# Nanobody mutations against a DUF3509 domain-containing protein

The target was a DUF3509 domain-containing protein from Pseudomonadaceae.

Target sequence: MTLTPDDIARLFELYLPDHACGVTRQEDGAFTLQFTHRSRHDVLTVPGLAASQLASAGLIKRLSLGLAEEFAAAARSHLAFRLA

Starting nanobody, numbered sequentially along the chain: QWQLVESGGGLVQAGGSLRLSCTASGFVPILDYMGWYRQTAGNEREWVAFILIGGVEFYADSVKGRFTISRDNAKNTVYLQMNSLKPEDTAVYYCAAYEDDDLDTLHWGQGTPVTVSS

Predicted structure:
Amino acid sequence: MTLTPDDIARLFELYLPDHACGVTRQEDGAFTLQFTHRSRHDVLTVPGLAASQLASAGLIKRLSLGLAEEFAAAARSHLAFRLA
Amino acid sequence: QWQLVESGGGLVQAGGSLRLSCTASGFVPILDYMGWYRQTAGNEREWVAFILIGGVEFYADSVKGRFTISRDNAKNTVYLQMNSLKPEDTAVYYCAAYEDDDLDTLHWGQGTPVTVSS
């Protein structure tokens, strides 16, 4: 796979437009993803992704859709806690 | 129940150009991703370029500035315009696609050989 960290970040941001995505290669060759919400500025870090998990646009789309659900759930729980 | 059919491969001199086409035929689903890979003897397939259904393009570093990918969604067709060809571009070029609802299964064409002579 020859997608660059910038290409990977572009794909994640296409599917997760409310978050900025940073992609960093670890010393062992795995990737760390860092998502920063553009307005709230909260950060989620996903470390230890193998290159094979980011090897295609299809795999990245699937991960993005799963992360979108996690981000939405986290946002609802945070709001519910604050309103309780 | 659908297949990818490539065309446009052949022999070209270094510095020349070639245009590859790939058409999906049969009961064609929505193709979220269409792209090109290439393979030389004894090596793994190397990604070249892909284009998403919305038209966003991605290129391998080795081909940036020389190759252009495009798609015609009405015809279920993806194109690869290859300019400034080098002997290193010699390979069998494979069309590939994912279905929108099945991102686990990459569909492949049979390949179209490209030879770039010096």
């Amino acid at each position: 796979m020859t997608l660059t960290p910038d290409d990977i970040a572009r794909l994640f941001e296409l599917y997760l437009p409310d978050h900025a995505c940073g992609v960093t290669r670890q010393e062992d060759g795995a990737f760390t993803l860092q998502f920063t919400h553009r307005s709230r500025h909260d950060v989620l870090t996903v470390p230890g992704l193998a290159a094979s998990q980011l090897a295609s646009a299809g795999l990245i789309k699937r991960l993005s859709l799963g992360l979108a659900e996690e981000f939405a759930a986290a946002a609802r729980s945070h709001l519910a806690f604050r309103l309780a | 129940q659908w297949q990818l059919v490539e065309s446009g491969g052949g022999l070209v001199q270094a510095g020349g150009s070639l245009r590859l086409s790939c058409t999906a035929s049969g009961f064609v689903p929505i193709l979220d991703y269409m792209g090109w890979y290439r393979q030389t003897a004894g090596n793994e397939r190397e990604w070249v370029a892909f284009i998403l259904i919305g038209g966003v393009e991605f290129y391998a570093d080795s081909v940036k500035g020389r190759f252009t990918i495009s798609r015609d969604n009405a015809k279920n067709t993806v194109y690869l315009q290859m300019n400034s060809l080098k002997p290193e571009d010699t390979a069998v070029y494979y069309c590939a696609a994912y279905e929108d609802d099945d991102l686990d299964t990459l569909h492949w064409g049979q390949g179209t050989p490209v030879t770039v002579s010096s």

All structures and outcomes here came from computed predictions of the interface, not from measurements.

## Candidate 1: V to Y at position 56, F to I at position 58

Computed binding went down with these CDR2 mutations, and the starting design remained the reference. Binder V56 had rested on target L14, and binder F58 on target D7, R10, L11 and L14. The candidate could not be placed reliably, and neither mutation could be blamed alone.

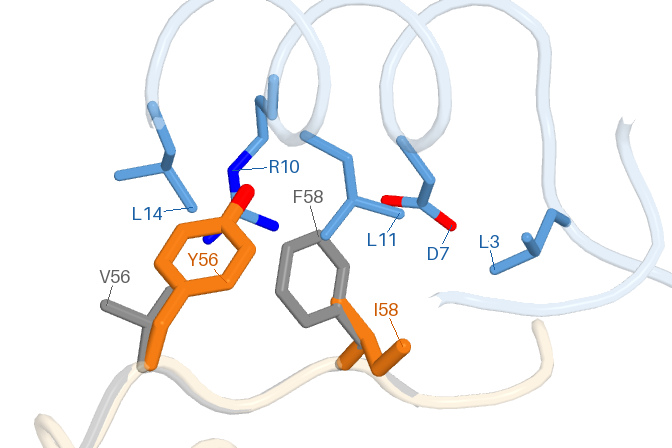
V to Y at position 56 and F to I at position 58, overlaid on the reference pose, with old side chains gray, new ones orange and target L3, D7, R10, L11 and L14 blue. Only one of the repeated predictions is pictured each time, with dashes for its possible hydrogen bonds; the description keeps to bonds found in a majority of the models.

## Candidate 2: Y to M at position 33

The calculation favored this CDR1 mutation, which entered the reference. Binder Y33 had leaned on target A57, whereas methionine found no lasting partner. The contacts did not explain the gain.

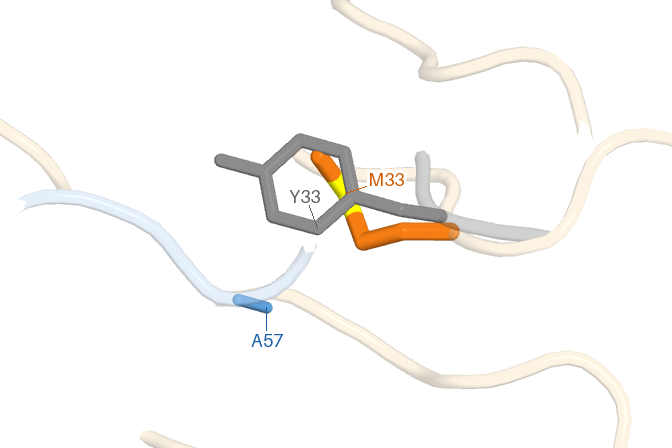
Y to M at position 33, with target A57.

## Candidate 3: D to Q at position 32

Glutamine was far inferior by the score and was dropped. Binder D32 had formed a salt bridge with target K61, and without it the binding mode was uncertain. Glutamine is polar but neutral, so the negative charge probably mattered.

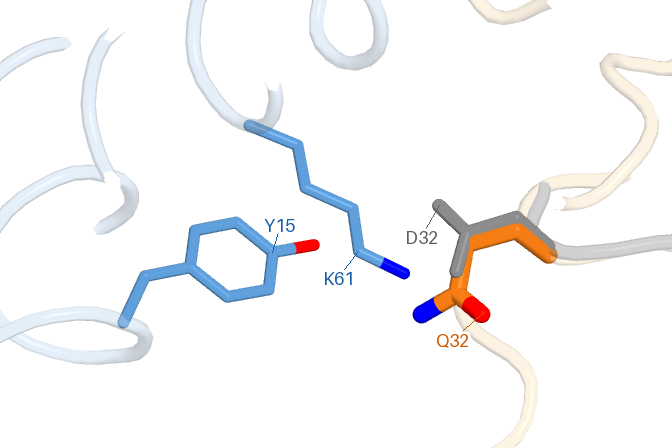
D to Q at position 32, overlaid on the reference pose beside target Y15 and K61.

## Candidate 4: D to I at position 104

Computed binding went up, making this candidate the reference. The binder's CDR3 traded a salt bridge to target R62 for packing against target L59 and R62, while binder Y98 lost its hydrogen bond and packing with target S56. Nonpolar contact with the leucine and the arginine's carbon chain may have outweighed those losses.

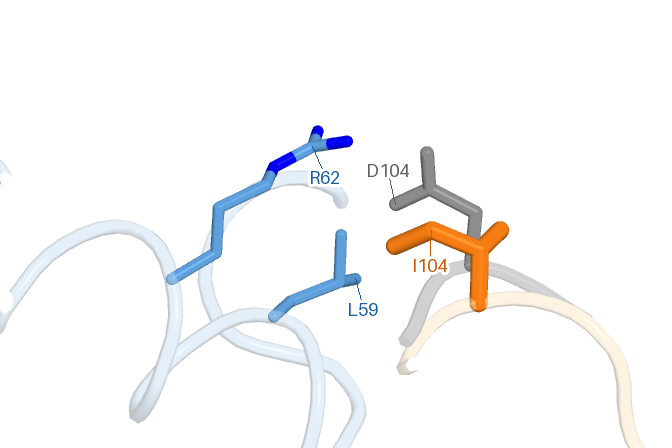
D to I at position 104, with target L59 and R62.

## Candidate 5: Y to K at position 98

Lysine was strongly disfavored by the calculation and was not kept. Binder Y98, in CDR3, had covered target A57 and G58 and hydrogen-bonded to the G58 backbone. No dependable placement emerged for the mutant. Glycine leaves a helix surface exposed, which may suit a flat ring better than a flexible, charged chain.

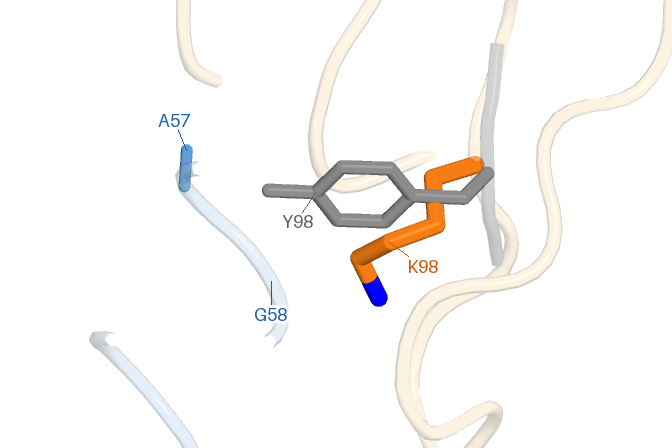
Y to K at position 98, overlaid on the reference pose beside target A57 and G58.

## Candidate 6: L to H at position 52, G to T at position 54, L to P at position 103

This combination was superior by the score, and all three mutations were carried forward. In CDR2, binder L52 had only grazed target L11, L14, Y15 and A57, but histidine settled against L14 and Y15. Binder T54 brushed target L14, where glycine had lacked a stable contact. In CDR3, proline kept the leucine's contacts with target G58 and K61, though not R62.

Binder D32 also gained packing and a hydrogen bond with target Y15, and binder F50 exchanged target L3 and A57 for M1. Closer engagement of target Y15 plausibly helped, but no single mutation could be credited.

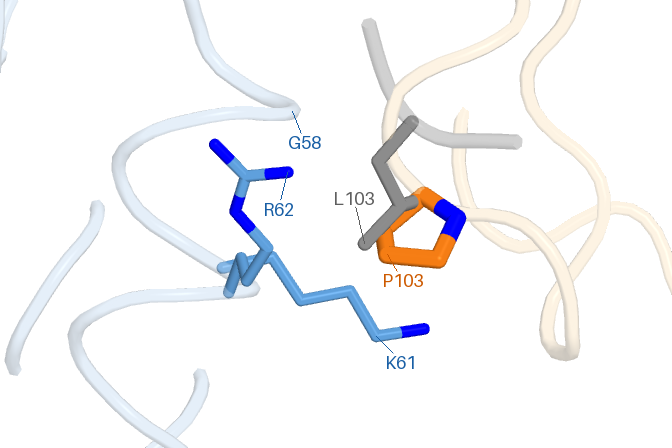
L to P at position 103, with target G58, K61 and R62.

## Candidate 7: Y to W at position 98

Computed binding fell sharply, so tyrosine stayed. Binder Y98 had touched target G58, and tryptophan reached both A57 and G58. Target M1 meanwhile lost contact with binder F50 and gained it with binder E46. These shifts did not explain so large a drop, though the bulkier ring may have fitted poorly.

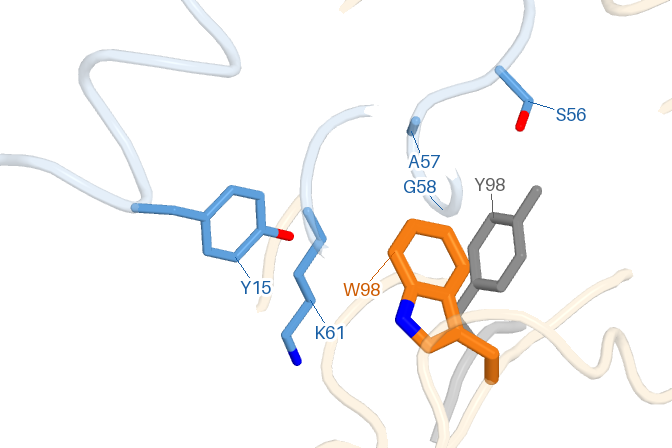
Y to W at position 98, with target Y15, S56, A57, G58 and K61.

## Candidate 8: D to S at position 100

The calculation disfavored serine, and the reference stood. Binder D100, in CDR3, had held target K61 through a backbone hydrogen bond and a salt bridge. Serine kept only the hydrogen bond. A new hydrogen bond between binder H52 and target Y15 apparently did not make up for the missing charge pair.

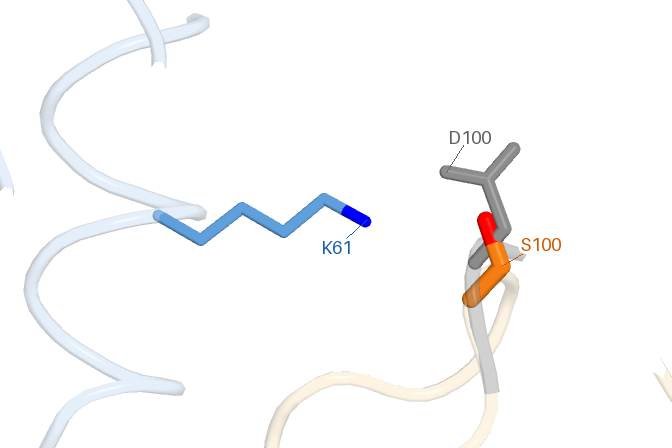
D to S at position 100, with target K61.

## Candidate 9: F to L at position 50, I to D at position 104

Together these mutations raised computed binding and gave a new reference. Binder L50, in CDR2, lay against target M1 as phenylalanine had. Binder D104 replaced isoleucine's packing on target R62 with the original salt bridge. Since the opposite mutation at 104 had been favored in candidate 4, either L50 supplied the gain or the intervening mutations had changed what suited position 104.

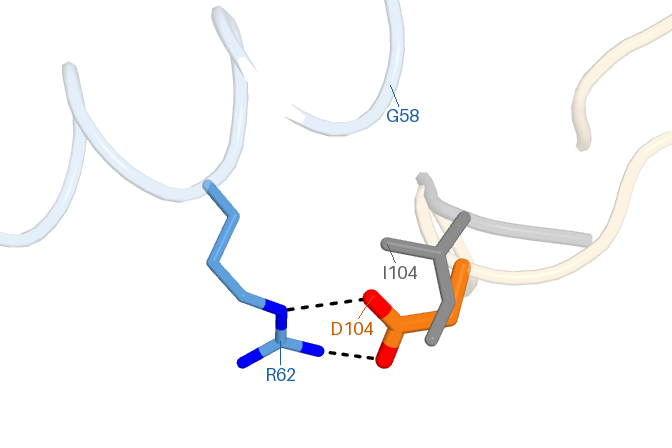
I to D at position 104, with target G58 and R62.

## Candidate 10: F to L at position 58

Leucine proved far inferior by the score and was discarded. Binder F58 had spanned target R10, L11 and L14, whereas leucine met D7 and L11. The broad aromatic ring probably bridged neighboring turns of this helix in a way the smaller side chain could not.

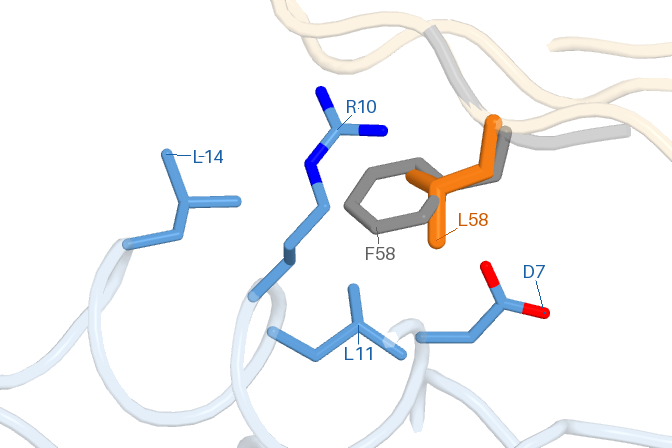
F to L at position 58, with target D7, R10, L11 and L14.

## Candidate 11: D to W at position 32, H to F at position 52, D to Y at position 104

Computed binding dropped steeply, and none of these was kept. Binder D32 had engaged target Y15 and K61, binder H52 target L14 and Y15, and binder D104 target R62. The new complex was too uncertain to read. Removing two acids that faced basic residues was a plausible cause, though the effects were not separated.

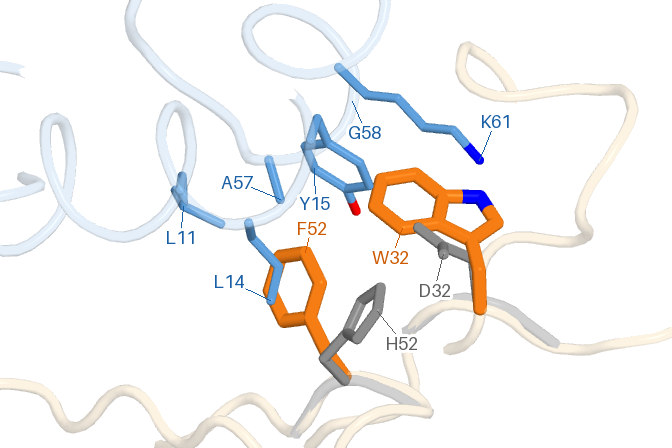
D to W at position 32 and H to F at position 52, overlaid on the reference pose beside target L11, L14, Y15, A57, G58 and K61.

## Candidate 12: V to L at position 56, F to N at position 58

The calculation heavily disfavored this pair, leaving the reference unchanged. Binder V56 and F58 had shared target L14, with the ring also covering R10 and L11. The candidate had no trustworthy pose. Small, polar asparagine likely suited the leucine patch poorly, although the mutation at 56 may have contributed.

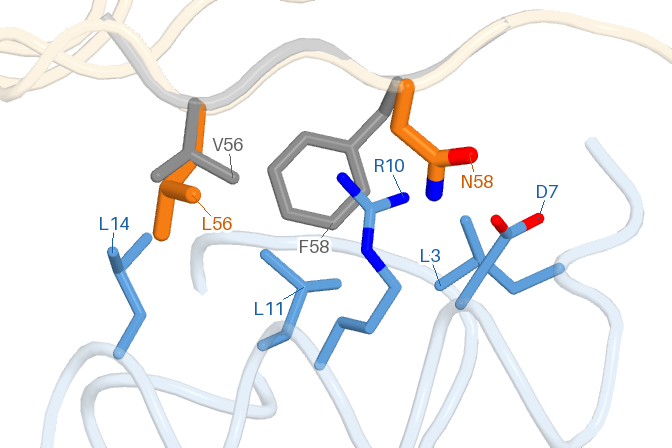
V to L at position 56 and F to N at position 58, overlaid on the reference pose beside target L3, D7, R10, L11 and L14.

## Candidate 13: L to F at position 50, T to S at position 54, T to V at position 105

By the score this candidate was far inferior, and it was set aside. Before and after, binder residue 50 rested on target M1, residue 54 skimmed target L14, and residue 105 in CDR3 had no persistent partner. The contacts offered no explanation, but the result was compatible with a preference for leucine at 50.

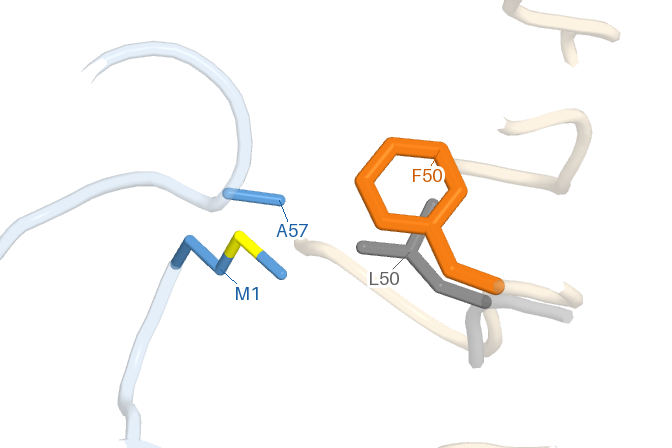
L to F at position 50, with target M1 and A57.

## Candidate 14: D to K at position 32

Reversing this charge sent computed binding far down, and aspartate was retained. Binder D32 had packed against target Y15 and K61, with a hydrogen bond to the first and a salt bridge to the second. The mutant adopted a different pose, in which its lysine merely grazed target S77. Repulsion from target K61 may have destabilized the earlier arrangement.

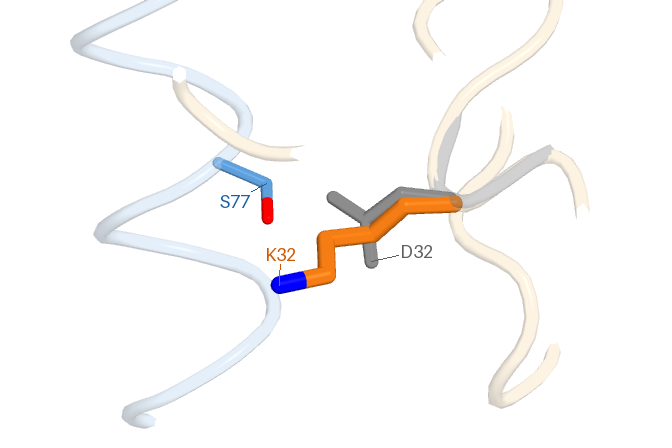
D to K at position 32, with the old binder overlaid on the new pose beside target S77.

## Candidate 15: Y to N at position 98, D to T at position 104

This pair was disfavored by the calculation and was not adopted. Binder N98 scarcely reached target G58, where tyrosine had packed. Binder T104 replaced the salt bridge to target R62 with a hydrogen bond, and lay against target L59 and R62. Because position 104 had tolerated a neutral residue before, the lost ring seemed the likelier cause.

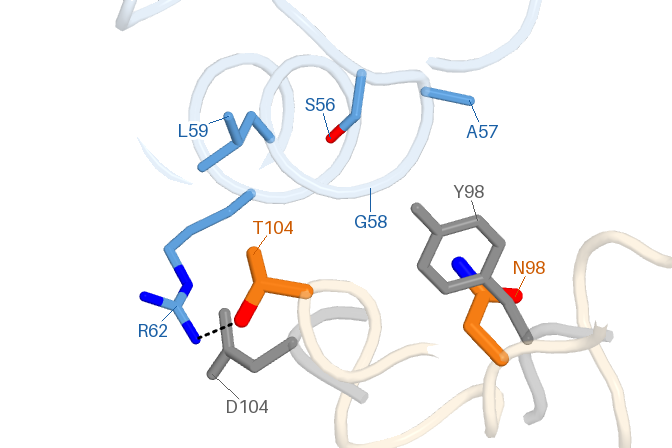
Y to N at position 98 and D to T at position 104, with target S56, A57, G58, L59 and R62.

## Candidate 16: D to Q at position 32, T to W at position 54

A large fall in computed binding left the reference in place. Binder D32 had linked target Y15 and K61, while binder T54 had lightly touched target L14. The new contacts could not be assigned with confidence. Glutamine alone had been costly in candidate 3, so the effect of tryptophan remained unknown.

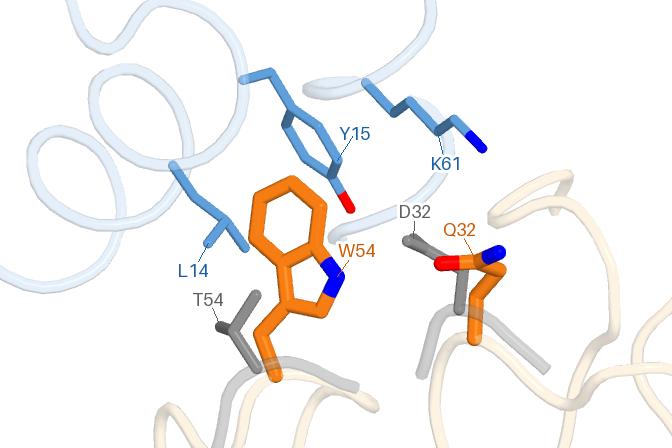
D to Q at position 32 and T to W at position 54, with target L14, Y15 and K61.

## Candidate 17: H to G at position 52, F to L at position 58, D to H at position 104

The calculation strongly disfavored these mutations, and all were dropped. Binder H52 and F58 had together covered target R10, L11, L14 and Y15, and binder D104 had paired with target R62. The prediction gave no reliable arrangement. Leucine at 58 had already fared badly alone, and removing the side chain at 52 probably took more packing from the same helix.

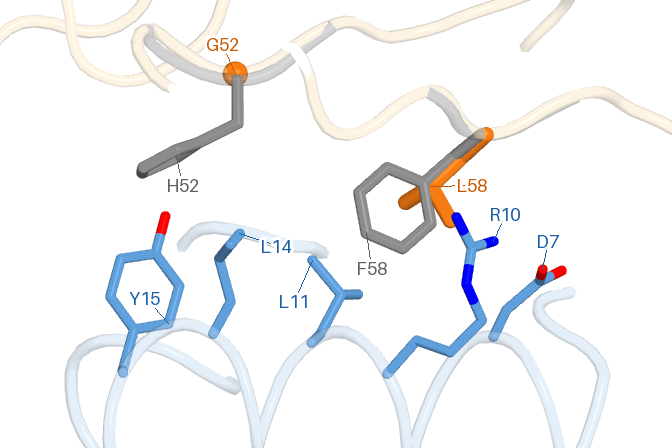
H to G at position 52 and F to L at position 58, overlaid on the reference pose beside target D7, R10, L11, L14 and Y15.

## Candidate 18: Y to T at position 98

Threonine scored far below the reference and was rejected. Binder Y98 had lain over target G58, while threonine made no sustained contact. The short, branched side chain was probably unable to reach that surface.

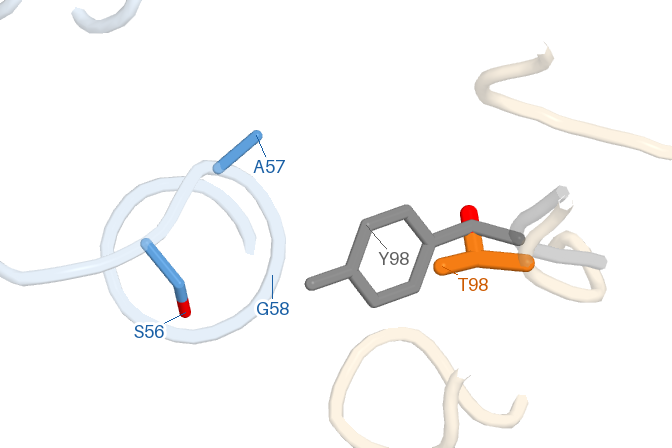
Y to T at position 98, with target S56, A57 and G58.

## Candidate 19: T to S at position 54

Computed binding was essentially unchanged, and the reference kept threonine. Both side chains only brushed target L14, so the methyl group appeared to matter little. This suggested that the loss in candidate 13 came from position 50, position 105 or the combination of mutations.

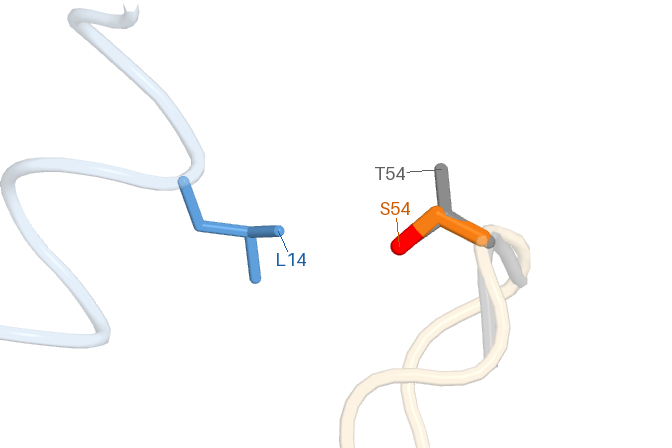
T to S at position 54, with target L14.

## The final design

Candidate 9 was the best overall, far superior to the start by the score and with a confidently predicted interface. It carried Y to M at position 33, F to L at position 50, L to H at position 52, G to T at position 54 and L to P at position 103. Position 104 had returned to aspartate.

Final sequence: QWQLVESGGGLVQAGGSLRLSCTASGFVPILDMMGWYRQTAGNEREWVALIHITGVEFYADSVKGRFTISRDNAKNTVYLQMNSLKPEDTAVYYCAAYEDDDPDTLHWGQGTPVTVSS

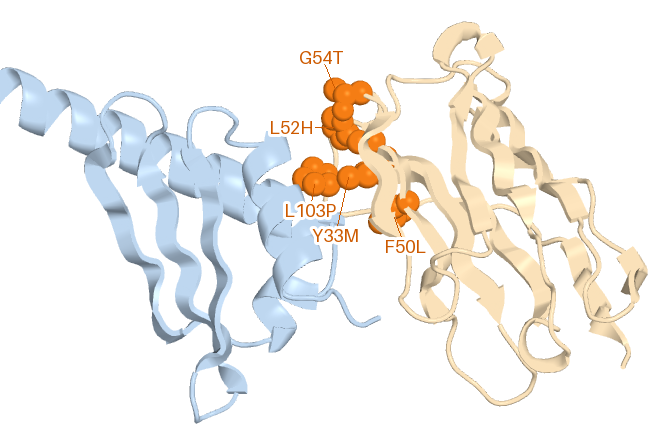
The final complex, with the target pale blue, the binder pale orange and side chains that differ from the start as orange spheres.

## What the predictions favored against this target

The predictions favored acidic side chains facing target K61. Binder D32 paired with that lysine and hydrogen-bonded to target Y15, and every candidate that replaced it lost heavily. Binder D100 engaged the same lysine, and serine there was also disfavored, though less severely. Binder position 104 was more permissive: both a salt bridge to target R62 and nonpolar packing beside it appeared in favored candidates.

They also favored particular rings on the target's helices: binder F58 across target R10, L11 and L14, and binder Y98 over target G58. Aromatic character alone did not suffice at 98, since tryptophan was strongly disfavored.

Around these positions, binder H52 and V56 covered target L14, with the histidine also on Y15, and the backbone of binder E57 hydrogen-bonded to target R10. Binder W47 and L50 met the target's N-terminal loop, and binder P103 lay against target G58 and K61. None of these binder residues was tested alone, so the predictions supported them only as a set. Binder position 33 did better with methionine than tyrosine, and position 54 accepted threonine or serine.

By the calculation, the mutations to avoid were those that removed or reversed the negative charge near target K61, put a smaller, nonaromatic residue at binder position 58, or replaced the tyrosine at binder position 98.